The target is a CopG/MetJ family transcriptional regulator from Thermoproteus.

Target sequence: MRRFGVSLPDDLARAVDSIAEELGVTRSAVVAQAVASFVQEYRGHLKSGHICLGAVLSLTEGMEAVGEIMEKYRDLIANYSHIHLGEKCISVFVVQGDGQKIGEFLMGLSEKAAKTFFTPIE

Starting antibody Fv, numbered sequentially along each chain: VH: QVQLVQSGAEVKKPGSSVKVSCKASGGTFSNLLISWVRQAPGQGLEYLGYILLGPGYTRYNQKFKGRVTITADKSTSTAYMELSSLRSEDTAVYYCARTQENESPFIPLPYWGQGTMVTVSS VL: DVVMTQSPLSLPVTLGQPASISCRSSQSLVNRNGLNFLYWFQQRPGQSPRRLIYKASNRDSGVPDRFSGSGSGTDFTLKISRVEAEDVGVYYCMQSLESPLTFGQGTKLEIK

Computed backbone of the complex, before any changes:
């Protein structure tokens, strides 16, 4: 069993504590299960050689770096919408292409966005 | 119905600057990529660069880097191209072009403005 | 920059006859997904360019079916099956795989 520390936002850390209490397990068990689920989904859809179709929702406040990432991965982008809701911006993408490249795109967006969600369709 | 209307013809002296406007109507401005292309008299088409309106990201043809500035004003639905340090070789018709909202912003140049003649003469 | 080379540069055609315009790129325009980033434009006398074909072979809306695009990689062709008087103008190929976007020299189609 390998040990390492993580830093979580307070609300997420409290949610992990609450889930651990409800399930009668440790915090580490909750985190391990969440990581296992993410890793399995990533390898199922976001691996090299897999052509994936999916939707990406990104909530951002910083703009120019998102544009640079969009251009770098432009051949994955089948559709794009940009929506202002007050001070927040929502970017919606339909992506199609190599799963590893989509994974790279998601990682780049996550570095620049408050939240990024990916929903594979195929 | 989408239209792009450009500002009127201009006559400029060498060394000066020109700023051409491109007003979009009949559509949604904020999801677009606006490109600029020029055509010298009797010559072919030459790409200058673009602005991706959502993130405000710009990219320029390196041939014109340092002389071309592309901007947009969302409140007036108007894009601008400014070319500085004008030379007689910059005499051309300058076109703006925009992308279609229901597809990738990187599928280029479906809708074109009417063109703006810029004449550089001493 | 990707160099786009068109042939012929001047194309006199008899009404009702076919026309063919070649475009060659200095490097492959196929991405890793098999898509060809090649486009064809028509510029009628005194008008702005109009896109005819996107991604090598797809006709834009409102483009007559006598226009077709074909090819892959570095070699592309625009064909007009039966030339009409309204087809007079200059035709350009363009690539969008690499920045900056680059155009061919143009092919002037005229009725002889």
């Amino acid at each position: 069993m390998r040990r390492f520390g993580v830093s979580l936002p307070d609300d997420l850390a409290r949610a992990v504590d609450s889930i651990a209490e409800e399930l009668g397990v440790t915090r580490s068990a909750v985190v391990a299960q969440a990581v296992a689920s993410f890793v399995q989904e990533y390898r199922g859809h976001l691996k090299s050689g897999h052509i994936c179709l999916g939707a990406v929702l990104s909530l951002t406040e910083g703009m120019e770096a998102v544009g640079e990432i969009m251009e770098k991965y432009r051949d994955l982008i089948a559709n794009y919408s940009h929506i202002h809701l007050g001070e927040k911006c929502i970017s919606v993408f339909v992506v199609q292409g190599d799963g590893q490249k989509i994974g790279e795109f998601l990682m780049g967006l996550s570095e620049k966005a408050a939240k990024t969600f990916f929903t594979p369709i195929e | 119905q989408v239209q792009l209307v450009q500002s009127g013809a201009e006559v400029k002296k060498p060394g000066s600057s020109v700023k051409v406007s491109c007003k979009a109507s009949g559509g949604t401005f904020s999801n677009l990529l606006i490109s600029w292309v020029r055509q010298a008299p009797g010559q072919g088409l030459e790409y200058l660069g673009y602005i991706l309106l959502g993130p405000g990201y710009t990219r320029y043809n390196q041939k014109f880097k340092g002389r071309v500035t592309i901007t947009a004003d969302k409140s007036t639905s108007t894009a601008y191209m400014e070319l500085s340090s004008l030379r007689s070789e910059d005499t051309a018709v300058y076109y703006c072009a925009r992308t279609q909202e229901n597809e990738s912003p990187f599928i280029p140049l479906p809708y074109w403005g009417q063109g703006t003649m810029v004449t550089v003469s001493s | 920059d990707v160099v786009m080379t068109q042939s012929p540069l001047s194309l006199p055609v008899t009404l009702g006859q076919p026309a063919s315009i070649s475009c060659r790129s200095s490097q492959s325009l196929v991405n890793r997904n098999g898509l060809n980033f090649l486009y064809w434009f028509q510029q009628r006398p005194g008008q702005s360019p109009r896109r005819l074909i996107y991604k090598a072979s797809n006709r834009d809306s409102g483009v007559p079916d006598r226009f077709s695009g074909s090819g892959s990689g570095t070699d592309f062709t625009l064909k007009i099956s039966r030339v009409e008087a309204e087809d007079v103008g200059v035709y350009y190929c363009m690539q969008s795989l690499e920045s900056p976007l680059t155009f061919g020299q143009g092919t002037k189609l005229e009725i002889k």

All structures and binding effects described here are computed predictions rather than measurements.

Does VH Tyr57Val affect how the antibody binds the target?

Result: It seems to: predicted binding weakens sharply, and the starting design remains the running best. In CDR-H2, Tyr57 lies against the target's helical residues Gly67, Glu68 and Glu71 and hydrogen-bonds to Glu71. With valine, no reliable bound structure emerges. Its short side chain probably cannot replace the ring's broad surface and hydroxyl group.

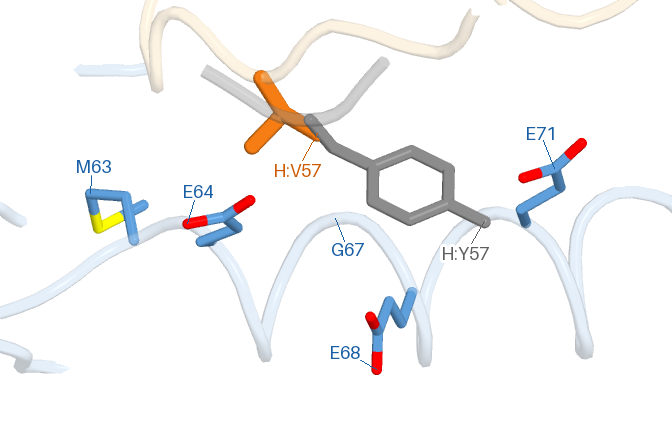
VH Tyr57Val, with the old side chain gray, the new one orange, and target Met63, Glu64, Gly67, Glu68 and Glu71 blue. In every panel, a dashed line is a polar contact in that particular model; the description keeps to bonds found in a majority of the models.

Does VL Arg32Ser + Phe37Glu damage the interface?

Result: No, it likely benefits binding, and this design becomes the running best. In CDR-L1, Arg32 puts a positive charge near the target's Lys101, whereas serine hydrogen-bonds to target Asp75 through both backbone and side chain. VL Asn31 and Asn33 also gain contact with Asp75. Glu37 trades phenylalanine's packing against Asp75 for a like charge beside it. The gains around serine plausibly outweigh that repulsion, though the swaps are not tested separately.

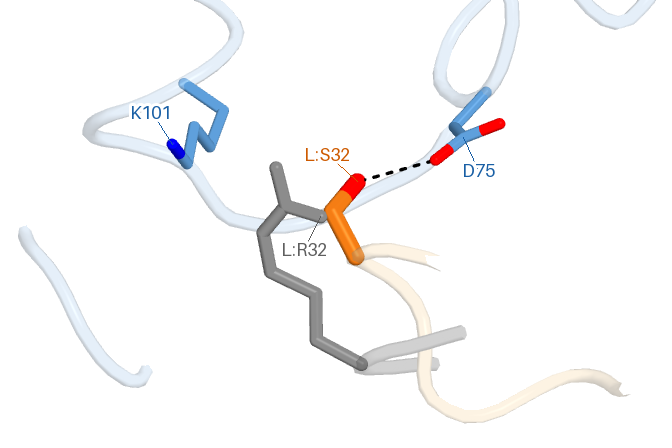
VL Arg32Ser with target Asp75 and Lys101.

Does VH Glu103Ser + VL Asn31Trp leave binding intact?

Result: No, it impairs predicted binding, so neither swap is kept. VH position 103, in CDR-H3, only grazes the target with either residue. VL Asn31 rests against target Asp75, and tryptophan reaches Arg74 as well. However, VL Ser32 loses its hydrogen bonds to Asp75, and VH Ser104 no longer packs against target Ala78. The bulky ring may displace its neighbours, but either swap could contribute.

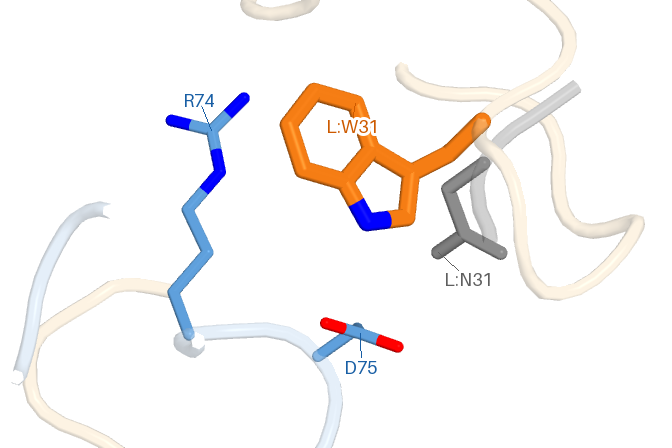
VL Asn31Trp with target Arg74 and Asp75.

Does the VH Thr99Asn design represent an improvement in binding?

Result: Yes, a predicted improvement, and Asn99 joins the running best. Neither threonine nor asparagine keeps a lasting contact with the target from this position at the base of CDR-H3. Elsewhere, VH Ser30 now settles against target His82. An indirect change in loop shape is possible, but the contacts do not establish the cause.

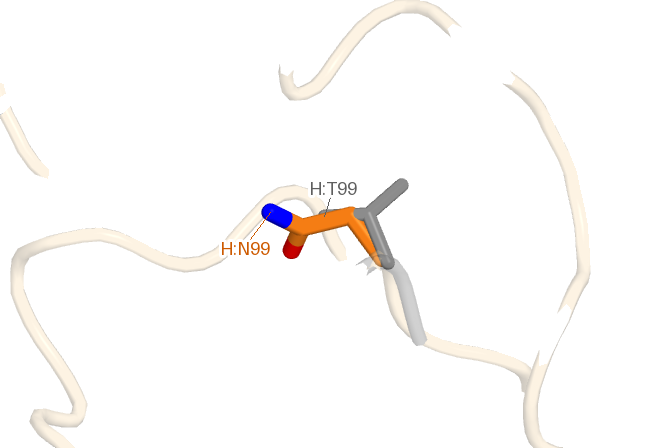
VH Thr99Asn, with no target residue close enough to be drawn.

Does VH Leu53Val + Asn102Gly have any effect on binding?

Result: It seems to: modelled binding improves, and both swaps enter the running best. Position 53, in CDR-H2, has no stable target contact before or after. In CDR-H3, Asn102 only brushes the target's strand residue Asn79, while glycine restores a backbone hydrogen bond to it that the starting design also has. Glycine's flexibility may ease the loop against the strand, although the gain belongs to the pair.

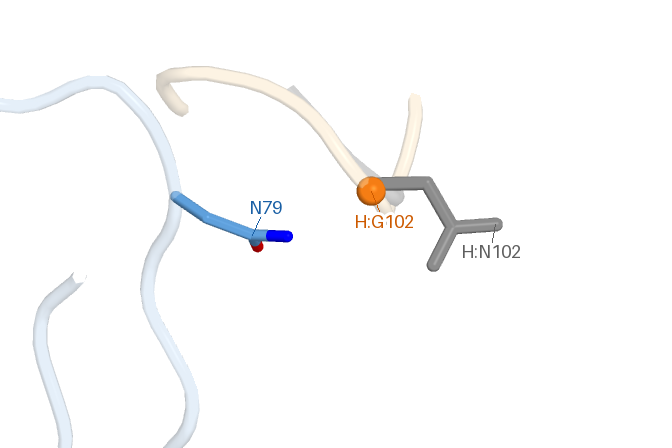
VH Asn102Gly with target Asn79.

Would VL Asn31Asp + Arg59Leu harm the interface?

Result: No, binding likely holds at about the same level, and the running best is unchanged. Aspartate matches asparagine in size and keeps the packing against target Asp75, though it brings a like charge close. VL position 59, in CDR-L2, makes no lasting target contact as either arginine or leucine.

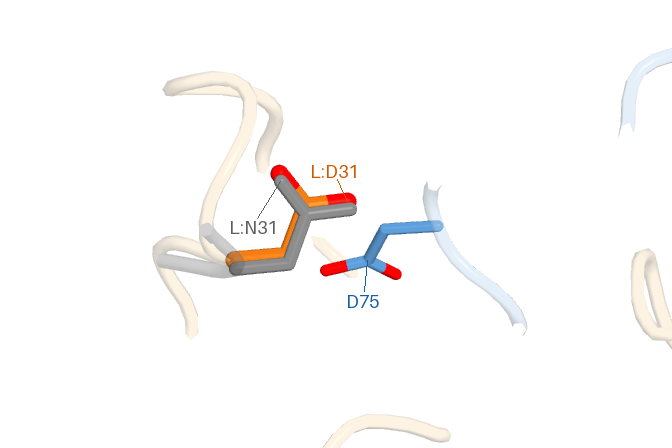
VL Asn31Asp with target Asp75.

Is binding preserved with VH Ser104Lys?

Result: No, computed binding weakens, and serine stays. From CDR-H3, Ser104 hydrogen-bonds to the backbone of the target's loop residue Ile77 and pairs backbone to backbone with Ala78. Lysine keeps that pairing and packs against Ala78, but loses the Ile77 bond. VH Pro105 also shifts from target Tyr80 to Ile77. A small hydroxyl-bearing side chain seems to suit this stretch of backbone better than a long, charged one.

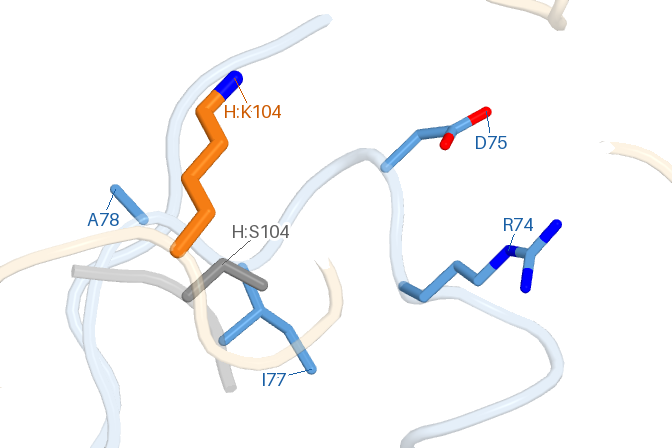
VH Ser104Lys with target Arg74, Asp75, Ile77 and Ala78.

Is VL Asn31Asp + Glu37Leu an improvement on the running best?

Result: No; predicted binding is neither better nor worse, and the pair is not carried forward. Leucine removes the negative charge that Glu37 holds near target Asp75, but makes no stable contact of its own. Asp31 keeps asparagine's packing while placing a new negative charge by the same target residue. The charge changes may cancel, or both may matter little.

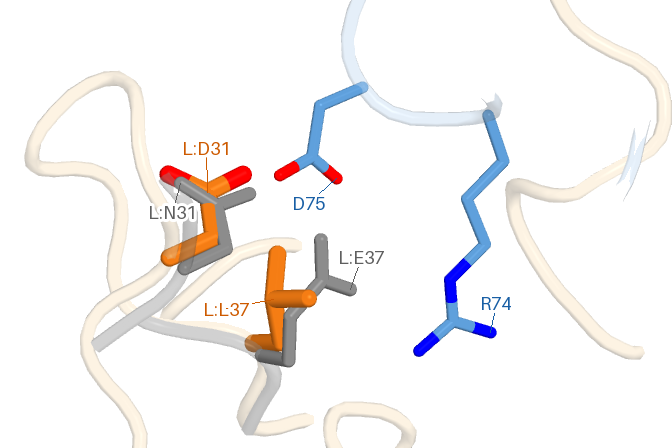
VL Asn31Asp + Glu37Leu with target Arg74 and Asp75.

Does VH Tyr57Ala + VL Ser96Trp change how well the antibody binds?

Result: It seems to: predicted binding weakens, and both swaps are dropped. In the running best, Tyr57 spans target Glu64, Gly67, Glu68 and Glu71, with a hydrogen bond to the last. Alanine touches only Glu64, and VH Pro55 loses its contact with Gly67. In CDR-L3, Trp96 keeps the backbone hydrogen bond to target Arg74 but replaces serine's side-chain bond with packing. New hydrogen bonds from VL Asn31 to target Asp75 and from VL Ser99 to target Glu71 do not make up the difference. Given the Tyr57Val result, losing tyrosine is the likelier cause.

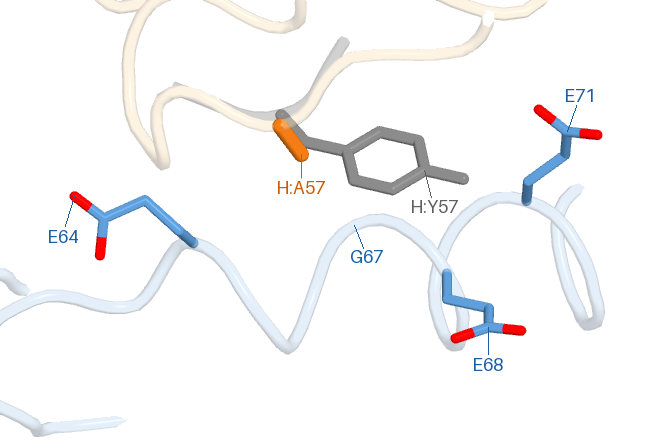
VH Tyr57Ala with target Glu64, Gly67, Glu68 and Glu71.

Does VH Ser30Tyr + Pro105Lys damage the interface?

Result: Yes, binding likely suffers badly, and the running best stands. Ser30, in CDR-H1, sits against target His82 and hydrogen-bonds to its backbone, while Pro105, in CDR-H3, rests on target Tyr80. The new design cannot be placed on the target with confidence. Tyrosine may crowd the strand, and lysine may cost the loop proline's rigidity and compact packing, but their effects cannot be separated.

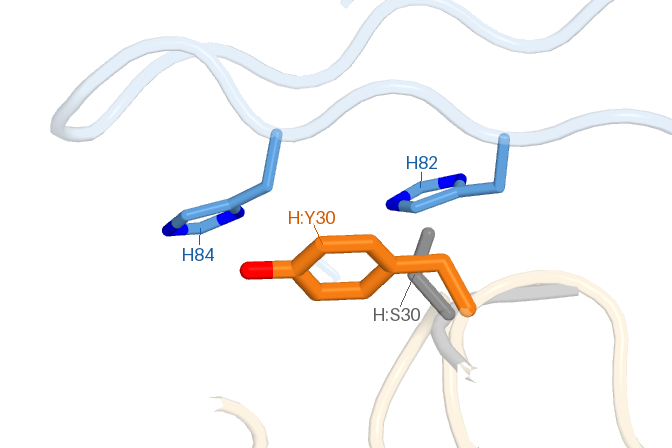
VH Ser30Tyr with target His82 and His84.

Does VH Glu103Tyr + Phe106Ser leave binding intact?

Result: No, it severely impairs predicted binding, and neither swap is kept. Phe106, in CDR-H3, nestles against target Met70, Glu71 and Arg74, and its backbone hydrogen-bonds to Arg74. Glu103 merely skims target Ala78, Asn79 and Tyr80. There is no dependable model of the new complex. Serine's inability to cover the helix as an aromatic ring does is a likely reason, although the added tyrosine could also interfere.

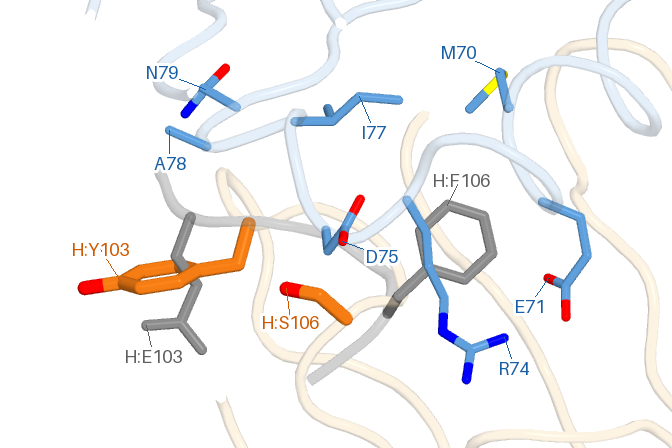
VH Glu103Tyr + Phe106Ser with target Met70, Glu71, Arg74, Asp75, Ile77, Ala78 and Asn79.

Does the VH Pro55Ala design represent an improvement in binding?

Result: No; modelled binding is about the same, so proline stays. In CDR-H2, Pro55 packs against target Met63 and Gly67 and shares a backbone hydrogen bond with Glu64. Alanine makes only glancing contact with these residues and with target Tyr80 and His82. Proline's closer contacts therefore appear to add little.

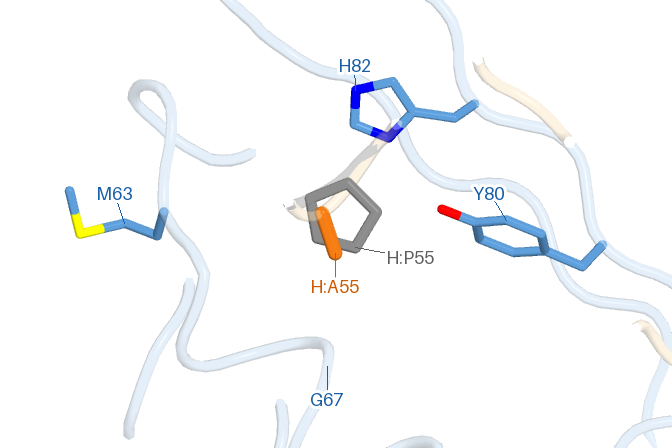
VH Pro55Ala with target Met63, Gly67, Tyr80 and His82.

Does VH Glu103Gln + VL Leu97Phe affect binding?

Result: It doesn't appear to in the prediction, and the running best is retained. Glutamine removes a charge but skims target Ala78, Asn79 and Tyr80 just as glutamate does. In CDR-L3, Leu97 only brushes target Arg74, and phenylalanine finds no lasting contact. Both side chains seem peripheral to the interface.

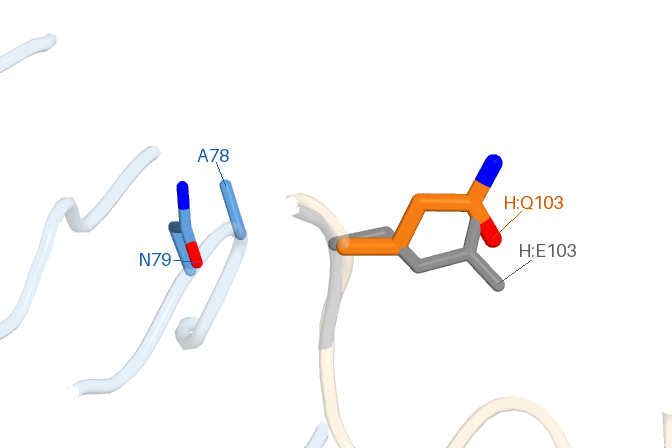
VH Glu103Gln with target Ala78 and Asn79.

Would VL Ser96Thr harm the interface?

Result: No, binding likely holds, though without a gain the swap is not kept. Ser96 hydrogen-bonds to target Arg74 through its backbone and side chain, whereas threonine, with its extra methyl group, makes only faint contact. These bonds seem dispensable, perhaps because water can satisfy the same polar groups.

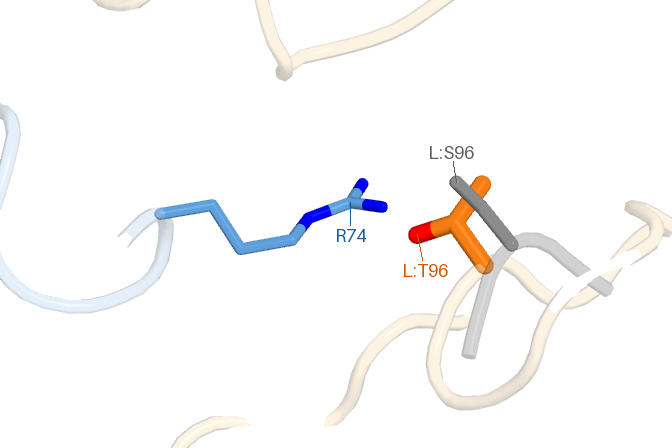
VL Ser96Thr with target Arg74.

Which design is best overall?

It is the one carrying VH Leu53Val + Thr99Asn + Asn102Gly and VL Arg32Ser + Phe37Glu. It is predicted to bind far better than the starting design, with moderate confidence in the modelled interface.

Final sequence: VH: QVQLVQSGAEVKKPGSSVKVSCKASGGTFSNLLISWVRQAPGQGLEYLGYILVGPGYTRYNQKFKGRVTITADKSTSTAYMELSSLRSEDTAVYYCARNQEGESPFIPLPYWGQGTMVTVSS VL: DVVMTQSPLSLPVTLGQPASISCRSSQSLVNSNGLNELYWFQQRPGQSPRRLIYKASNRDSGVPDRFSGSGSGTDFTLKISRVEAEDVGVYYCMQSLESPLTFGQGTKLEIK

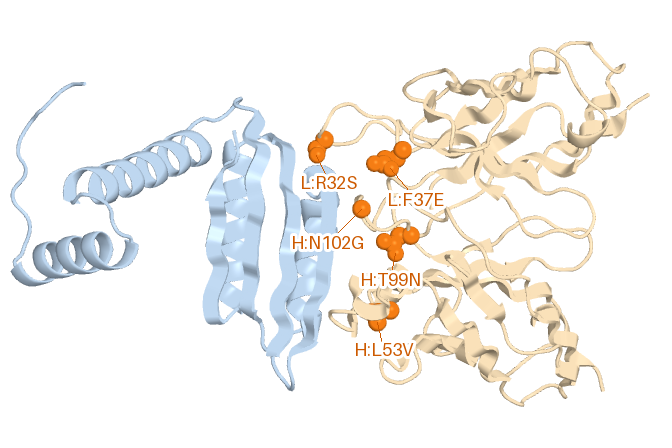
The whole final complex, with the target pale blue, the antibody pale orange and the side chains that differ from the start as orange spheres.

What does this target want from a binder?

Along the target's helix, from Glu64 to Arg74, the predictions favor aromatic side chains at VH Tyr57 and Phe106, with the more direct evidence for tyrosine. VH Leu52 adds hydrophobic contact with target Met70, while VH Tyr50 and Arg59 meet target Glu71 with a hydrogen bond and a salt bridge, though no design varies these positions.

From target Ile77 to His82, they favor compact residues that bond to the backbone or pack closely: VH Ser104 and, on the evidence of paired swaps, VH Ser30, Gly102 and Pro105. Near target Asp75, they favor small polar residues at VL positions 31 to 33. Asparagine is also preferred at VH position 99, for reasons the contacts leave open. Modest changes at VH positions 55 and 103 and VL position 96 appear tolerated.

The predictions argue against shrinking VH Tyr57 or putting lysine at VH position 104. Less directly, they disfavor losing the ring of VH Phe106, placing arginine near target Lys101, and adding large side chains at VH positions 30 and 105 or VL position 31.